# Substitutions in a minibinder against a response regulator receiver protein

The starting design is a 76-residue minibinder modelled against a response regulator receiver protein from Natrinema versiforme.

Target sequence: MYKRQGRTALEQLSESIDVVLLDRHMPDITGDRVLEEIRAAGYDCWVIMVTAVDPGLDIVELDLDDYVTKPVTRAQLTRIIENLRVQSRYGDGDRRELESLSNKMETLEDEHSVEELTETEGYQRLESELKDLSDSLLEDIDE

Starting design: DEIVGVRRIADNQQRIEFANGRRLNILIAMPTSEDYREILEAIRELAREELRDGNLSDDDRRMFELFLRFVERMLQ

A model of the two together, with the target as the first chain:
């Protein structure tokens, strides 16, 4: 059972699954591969990487929604709880996506220098997407 | 938006229940049941620390208490 956690998760994946907690290092299949298969199947569930692996720049290209490094910190637990509250309140939508982009950028900013990030094309795209989405949400509030 | 329930619906699936009637189903893909236990133990210790510090709203306190109860049942 434990040796197939990644493949078992893929077998149980359905539209009823809202959140996936996913380790990057599993013996049967990598978390990165599992995430790839989740998104290729068309699921937009909230994927949180929970892992001992430190986040590299490679995560800019991963379609994850949050990254939590073991051991879990107070700040990370608080962020997970707030993400769940946002999902319970808004479901799918712009506010959910705003939270996803923000989580990924915070993860990168915690581990990498501003100079390194600002020269990374993937990070530039994330930054632009976050700004556009944030501006759009502010315009809706002003209406 | 307030969490009012957490329960196991399968070995690798949990359900979070909210006061507004919403439910979130969580699927867990970890390397072993022992790795999952280690994460639960870490969350338990963080929740205990948050409750001990006492600087929580009533809603947050109830949420951490519920989360702690759930985690302790899972660790039995």
């Amino acid at each position: 059972m434990y040796k197939r956690q990644g493949r078992t998760a893929l077998e149980q994946l359905s539209e009823s699954i809202d959140v996936v907690l996913l380790d990057r290092h599993m013996p049967d299949i990598t978390g990165d591969r599992v995430l790839e298969e989740i998104r290729a199947a068309g699921y937009d569930c909230w994927v949180i990487m929970v892992t001992a692996v430190d986040p590299g720049l490679d995560i800019v290209e991963l379609d994850l929604d949050d990254y939590v490094t073991k051991p879990v910190t107070r700040a990370q637990l608080t962020r997970i709880i707030e993400n769940l509250r946002v999902q319970s309140r808004y479901g799918d939508g712009d506010r959910r996506e705003l939270e996803s982009l923000s989580n990924k950028m915070e993860t990168l900013e915690d581990e990498h220098s501003v100079e390194e990030l600002t020269e990374t094309e993937g990070y530039q795209r994330l930054e632009s997407e976050l700004k556009d989405l944030s501006d759009s949400l502010l315009e809706d509030i002003d209406e | 938006d307030e969490i009012v329930g957490v329960r196991r619906i399968a070995d690798n699936q949990q359900r979070i229940e909210f006061a507004n009637g919403r439910r979130l189903n969580i699927l867990i893909a970890m390397p072993t049941s022992e790795d999952y236990r280690e994460i639960l133990e870490a969350i338990r210790e963080l929740a205990r620390e948050e409750l001990r510090d006492g600087n929580l709203s009533d809603d947050d306190r109830r949420m951490f208490e519920l989360f702690l109860r759930f985690v302790e049942r899972m660790l039995q």

The binder's third strand pairs with the target backbone at Asp18, Val19, Leu21 and Asp23. Its two helices lie against the target's stretch from Lys70 to Arg85, covering Leu77 and Ile81, while binder Glu50 and Asp60 form salt bridges with target Arg74 and Arg85.

All structures and binding effects here are model predictions, and experiments might show otherwise. Each variant is built on the best design so far and compared with it, and only improvements are carried forward.

## Arg22Tyr

The Arg22Tyr variant's predicted grip on the target is looser than before. On the third strand, tyrosine keeps arginine's hydrogen bond to the backbone of target Gln87 and its contact with Ser88. These preserved contacts do not explain the decline.

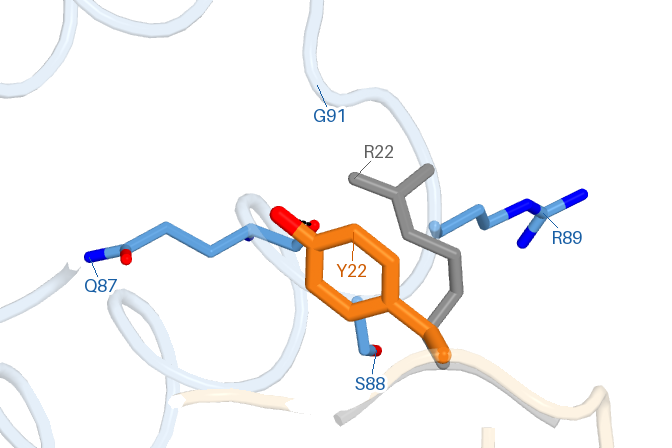
Arg22Tyr near target Gln87 and Ser88, with the old side chain gray, the new one orange and target residues blue. Only one of the repeated predictions is pictured each time, with dashes for its possible hydrogen bonds; some don't hold up in repeat predictions, and the text doesn't count them.

## Glu50Lys

With Glu50Lys, predicted binding weakens. The first helix loses its salt bridge to target Arg74, and lysine only grazes Thr78. Binder Ile39 and Leu46 also lose contacts, suggesting that a positive charge facing the arginine unsettles the helix's fit.

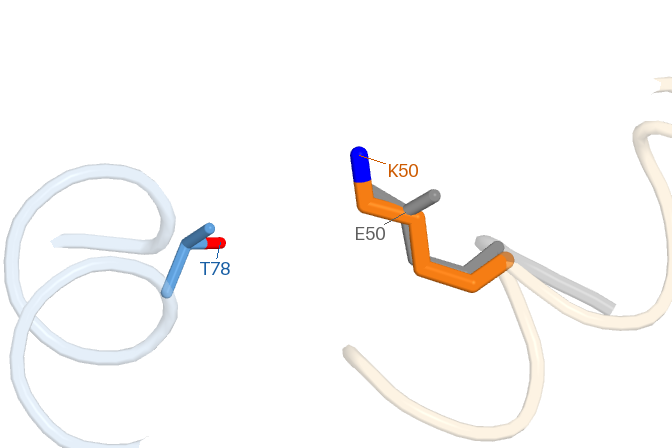
Glu50Lys near target Thr78, with the old binder laid onto the new pose.

## Met30Arg/Ile39Gly

Due to Met30Arg/Ile39Gly, the modelled interaction is severely undermined. Binder Met30, in a loop, had touched target Leu21 and Val50, and Ile39, in the first helix, had touched Lys70. Neither replacement can be placed reliably. A charge against nonpolar residues and a helix-weakening glycine are both plausible causes.

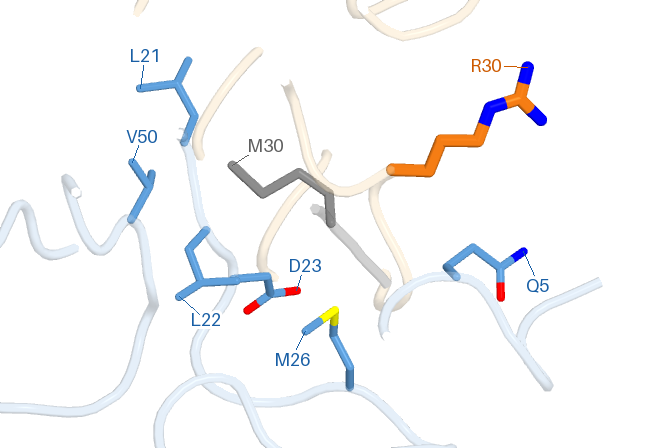
Met30Arg near target Leu21, Asp23 and Val50.

## Ile26Met/Pro31Trp

Ile26Met/Pro31Trp is predicted to bind about as well as the best design so far. Methionine keeps the strand's nonpolar contacts with target Val19 and Leu21. In the following loop, tryptophan trades proline's contacts with target Asp23 and Met26 for Lys3, Gln5 and Pro27, with no apparent net gain.

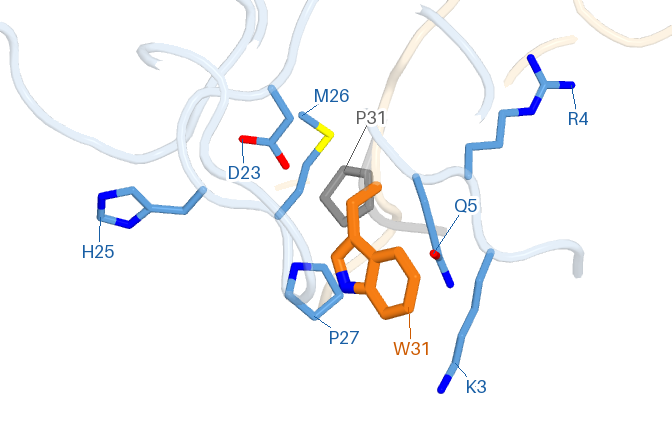
Pro31Trp near target Lys3, Gln5, Asp23, Met26 and Pro27.

## Phe18Leu

Phe18Leu likely leaves complex formation unaffected. On the second strand, the smaller leucine retains target Ser88 but lets go of Leu84. Binder Met63 now touches Leu84, which may compensate. The starting design remains the best so far.

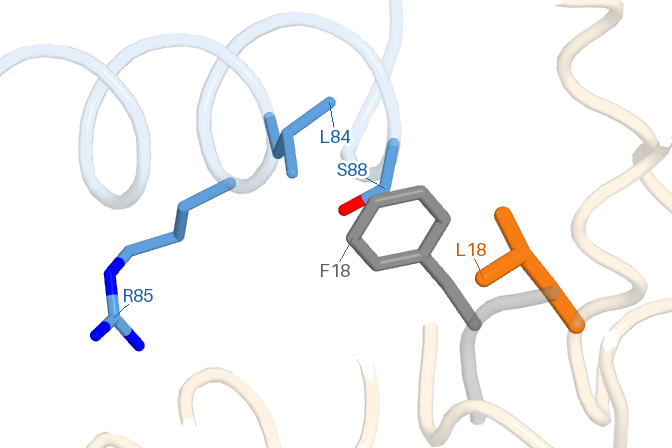
Phe18Leu near target Leu84, Arg85 and Ser88.

## Ile39Phe

With Ile39Phe, the modelled complex seems more tightly bound. Isoleucine rested against target Lys70, whereas phenylalanine reaches Val50 and Val72, and binder Tyr36 takes over from Met30 at target Leu21. The larger ring probably covers this nonpolar patch better. Phe39 is carried forward.

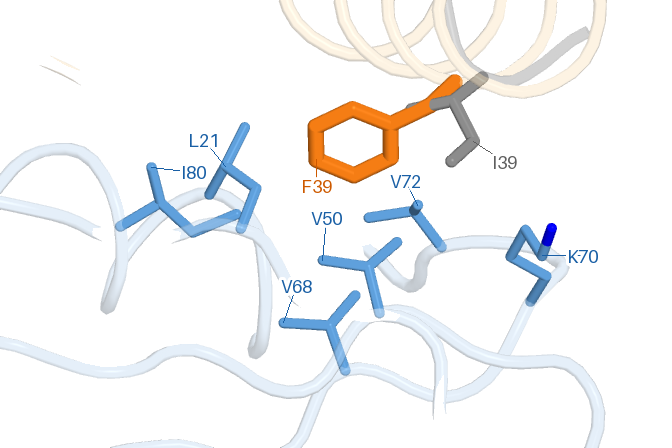
Ile39Phe near target Leu21, Val50, Lys70 and Val72.

## Pro31Tyr

The Pro31Tyr variant's predicted grip is no tighter or looser than before. Like tryptophan, tyrosine leaves target Asp23 and Met26 for Pro27. Binder Asp35 also comes close to the like-charged target Asp23, without an evident net cost.

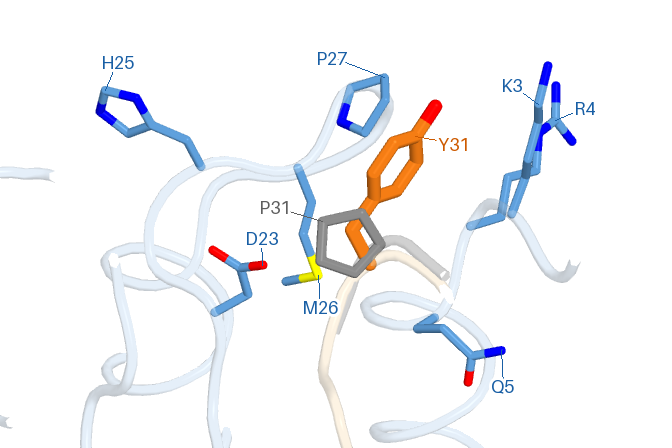
Pro31Tyr near target Asp23, Met26 and Pro27.

## Leu27Glu/Glu49Arg

With Leu27Glu/Glu49Arg, predicted binding holds steady. Glutamate keeps leucine's contact with target Ala9 but loses Leu13, Ile17 and Val20. In the first helix, arginine gives up the salt bridge Glu49 had with target Arg74. Position 27 still pairs with the target backbone at Val19 and Leu21, which may matter more than its side chain.

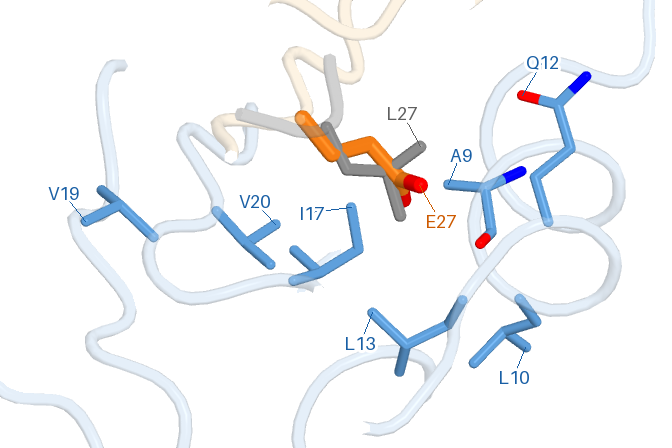
Leu27Glu near target Ala9, Leu13, Ile17 and Val20.

## Ile43Leu

Due to Ile43Leu, the predicted interaction is reinforced. Both isomers touch target Val72 from the first helix, while target Leu84 exchanges binder Phe67 for Phe18. A subtle difference in shape may help, but the contacts give no clear reason. Leu43 is carried forward.

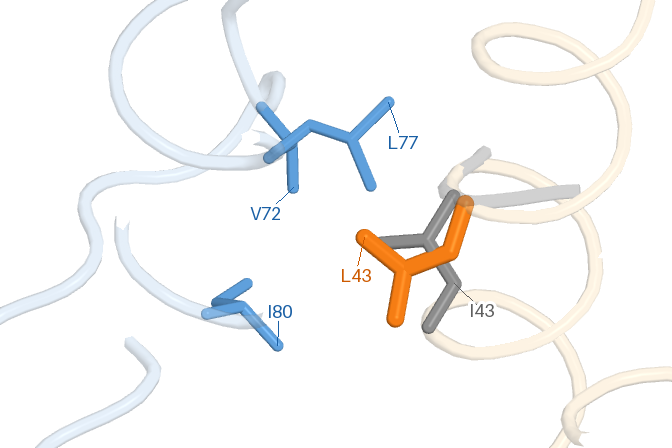
Ile43Leu near target Val72, Leu77 and Ile80.

## Ala29Ile/Ala42Ser

Ala29Ile/Ala42Ser is predicted to be a weaker binder than the best design so far. Isoleucine preserves the strand pairing and adds target Ala9 and Val20 to alanine's contacts with Leu22 and Met26. Position 42, in the first helix, makes no lasting target contact before or after. Binder Phe18, Asn20 and Ile26 lose contacts, so the added bulk may shift the sheet, though neither substitution is tested alone.

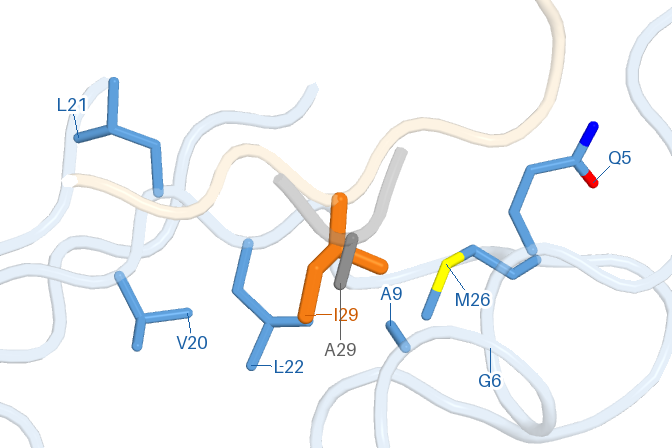
Ala29Ile near target Ala9, Val20, Leu22 and Met26.

## Phe18Met

Phe18Met likely disfavors complex formation. Methionine keeps target Ser88 and loses Leu84, as leucine did at no predicted cost. This time binder Phe70 also leaves Leu84, so the difference may lie in whether other residues cover that nonpolar side chain.

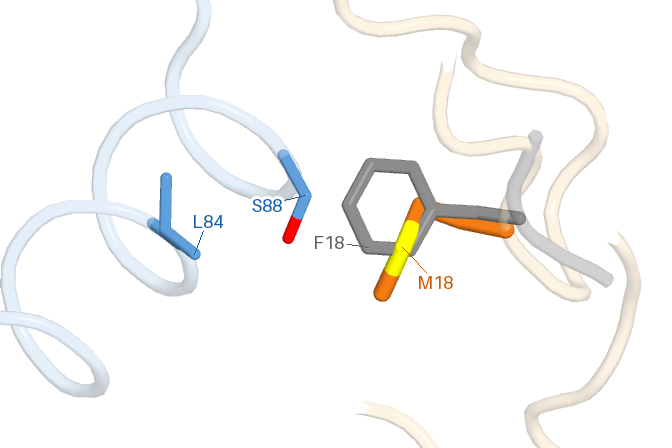
Phe18Met near target Leu84 and Ser88.

## Pro31Leu

With Pro31Leu, the modelled complex seems more loosely bound. Leucine leaves target Asp23 and Met26, touches Pro27 and hydrogen-bonds to Gln5 through its own backbone. The aromatic replacements gave up the same proline contacts without a decline, so that loss alone cannot explain this result.

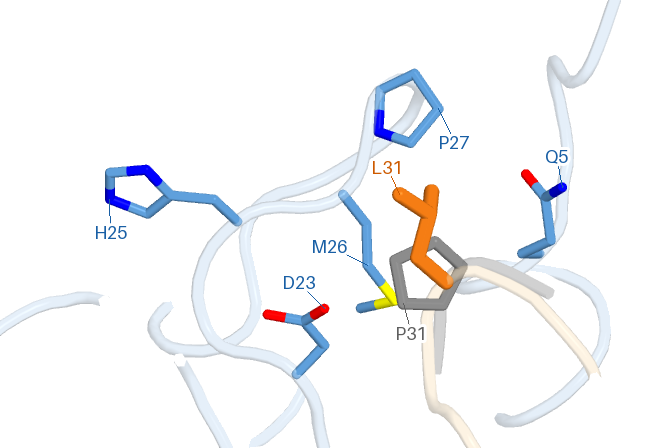
Pro31Leu near target Gln5, Asp23, Met26 and Pro27.

## Leu43Ile/Met63Thr

The Leu43Ile/Met63Thr variant's predicted grip is tighter than before. The restored isoleucine touches target Leu77 instead of Val72. In the second helix, threonine keeps methionine's contact with target Ile81 and adds a hydrogen bond to Arg85. Its methyl and hydroxyl groups plausibly suit this border between nonpolar and charged surface, although the gain belongs to the pair. Both are carried forward.

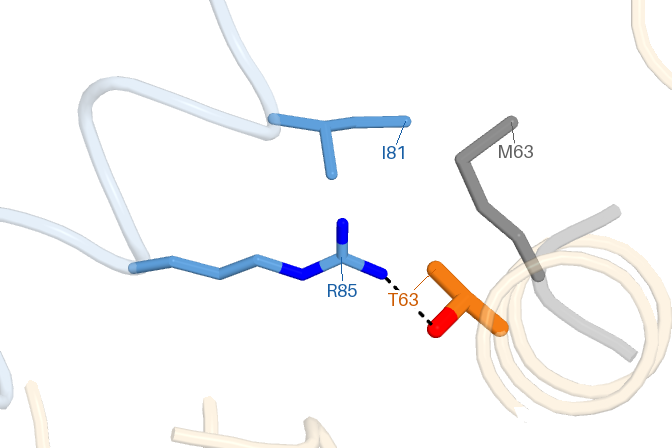
Met63Thr near target Ile81 and Arg85, with the old binder laid onto the new pose.

## Phe18Ala/Asp35Tyr

With Phe18Ala/Asp35Tyr, predicted binding weakens sharply. Alanine loses the ring's contacts with target Leu84, Arg85 and Ser88. In the first helix, Asp35 only brushed target Lys70, while tyrosine rests against it and hydrogen-bonds to Asp23. Removing the ring may cost more than these contacts return, but the two effects cannot be separated.

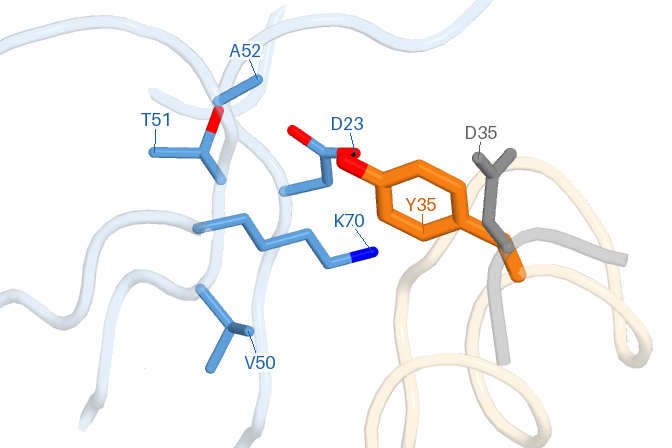
Asp35Tyr near target Asp23 and Lys70.

## Asn12His/Phe18Trp

Due to Asn12His/Phe18Trp, the modelled interaction is greatly undermined. Histidine touches target Thr8 and Gln12 from its loop but loses asparagine's hydrogen bond to Gln12 and its contact with Arg4. Tryptophan keeps only target Ser88, suggesting that a bigger ring fits poorly beside Leu84. Either substitution could be responsible.

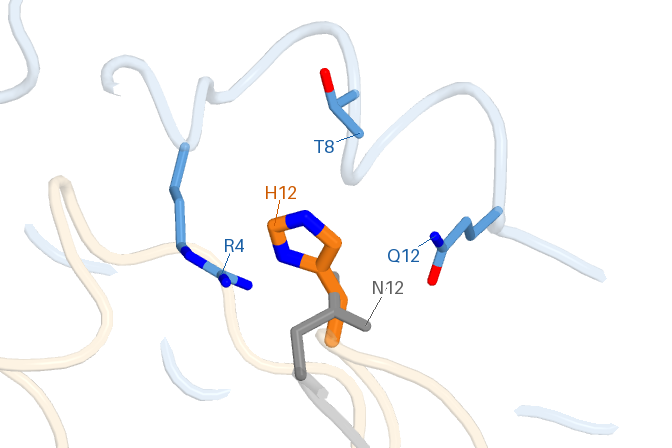
Asn12His near target Arg4, Thr8 and Gln12.

## Ala42Ser/Leu46Ala

Ala42Ser/Leu46Ala is predicted to be a stronger binder than the best design so far. Where Ala42 made no lasting contact, serine touches target Pro71 and Val72 and hydrogen-bonds to the Val72 backbone. One helical turn away, Ala46 keeps target Thr73 and Leu77 but releases Val72 and Arg74. Serine made no such bond while Leu46 was present, so the smaller neighbour may let it approach the target loop. Both are carried forward.

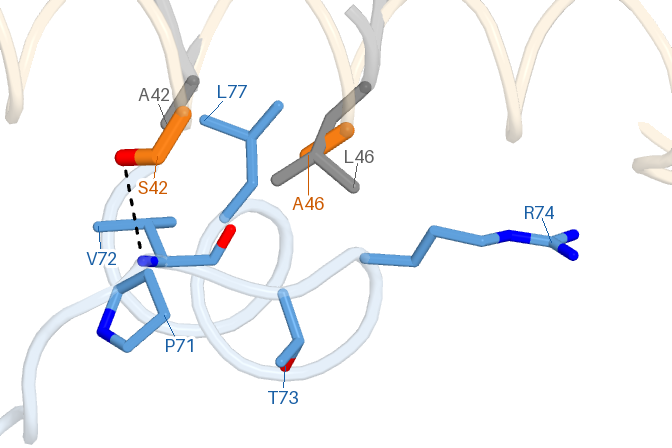
Ala42Ser/Leu46Ala near target Pro71, Val72, Thr73 and Leu77.

## Glu49Asp/Phe67Ala

Glu49Asp/Phe67Ala likely disfavors complex formation. The shorter aspartate no longer reaches target Arg74. In the second helix, alanine still touches target Ile81 but offers much less nonpolar surface, and binder Ile16 and Leu24 lose target Leu84. Since position 49 tolerated arginine in an earlier pair, the missing ring is the likelier cause, though it is not isolated.

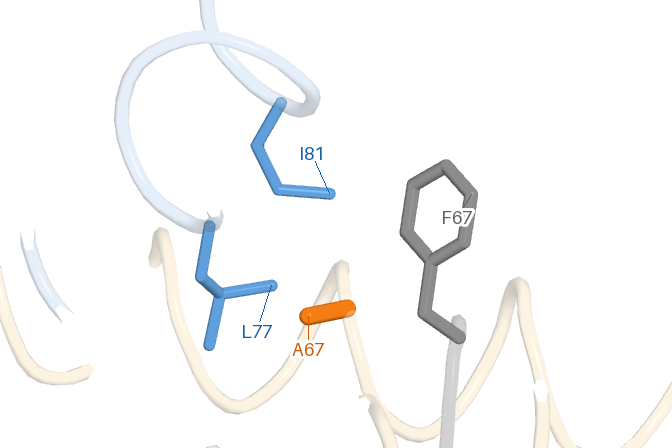
Phe67Ala near target Leu77 and Ile81, with the old binder laid onto the new pose.

## Ala46Val/Thr63Met

With Ala46Val/Thr63Met, the modelled complex seems more loosely bound. Valine keeps target Leu77 but trades Thr73 for Arg74. Methionine touches target Ile81 and Arg85 without threonine's hydrogen bond. Losing that bond, adding bulk at position 46, or both could account for the decline.

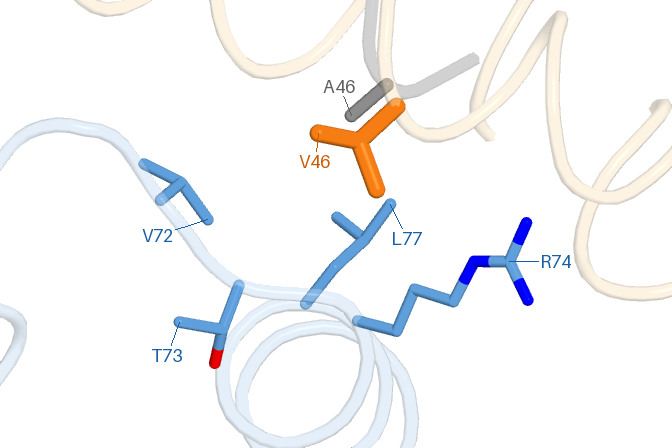
Ala46Val near target Thr73, Arg74 and Leu77.

## Leu27Tyr

The Leu27Tyr variant's predicted grip is about the same as before. Tyrosine keeps target Ala9 and Ile17 and exchanges Leu13 and Val20 for Gln12. As with glutamate, the backbone pairing survives, which probably explains this position's tolerance.

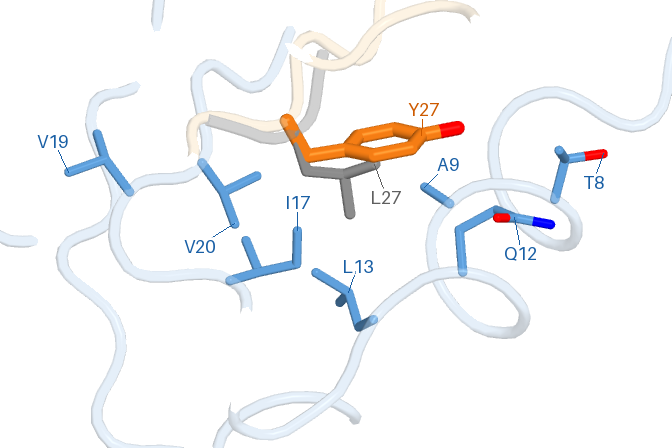
Leu27Tyr near target Ala9, Gln12, Leu13, Ile17 and Val20.

## The final design

The best design overall carries Ile39Phe/Ala42Ser/Leu46Ala/Met63Thr, with position 43 back to its original isoleucine. It is predicted to bind far better than the starting design, and its interface is modelled with confidence.

Final design: DEIVGVRRIADNQQRIEFANGRRLNILIAMPTSEDYREFLESIREAAREELRDGNLSDDDRRTFELFLRFVERMLQ

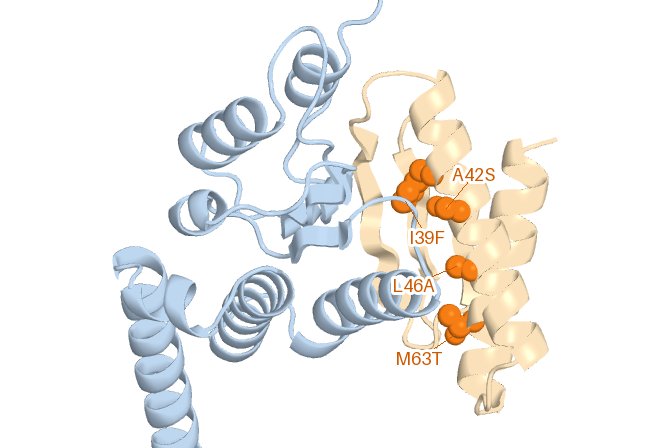
The final complex, with the target pale blue, the binder pale orange and side chains that differ from the start as orange spheres.

## What this target wants from a binder

The predictions favor a strand that pairs with the target backbone between Asp18 and Asp23, using binder positions 25, 27 and 29. Position 27 accepts varied side chains, while position 29 seems safest as alanine.

Around that strand, they favor nonpolar coverage: binder Phe39 against target Leu21, Val50 and Val72, isoleucine or leucine at 43 near Val72 and Leu77, and Phe64 and Phe67 over the Leu77 and Ile81 surface. Beside target Leu84, position 18 fares best with phenylalanine, although leucine was tolerated in the starting design.

At the polar margins, they favor binder Ser42 together with a small Ala46 against the target's Val72 loop, Thr63 beside target Arg85, and acidic residues facing the arginines. Binder Glu50 and Asp53 meet target Arg74, and Asp60 meets Arg85.

The predictions argue against lysine at binder position 50, tyrosine at 22, methionine at 18 and leucine at 31. The largest predicted losses come with Met30Arg/Ile39Gly, Phe18Ala/Asp35Tyr and Asn12His/Phe18Trp, so these combinations are best avoided, even though the share of each substitution is unknown.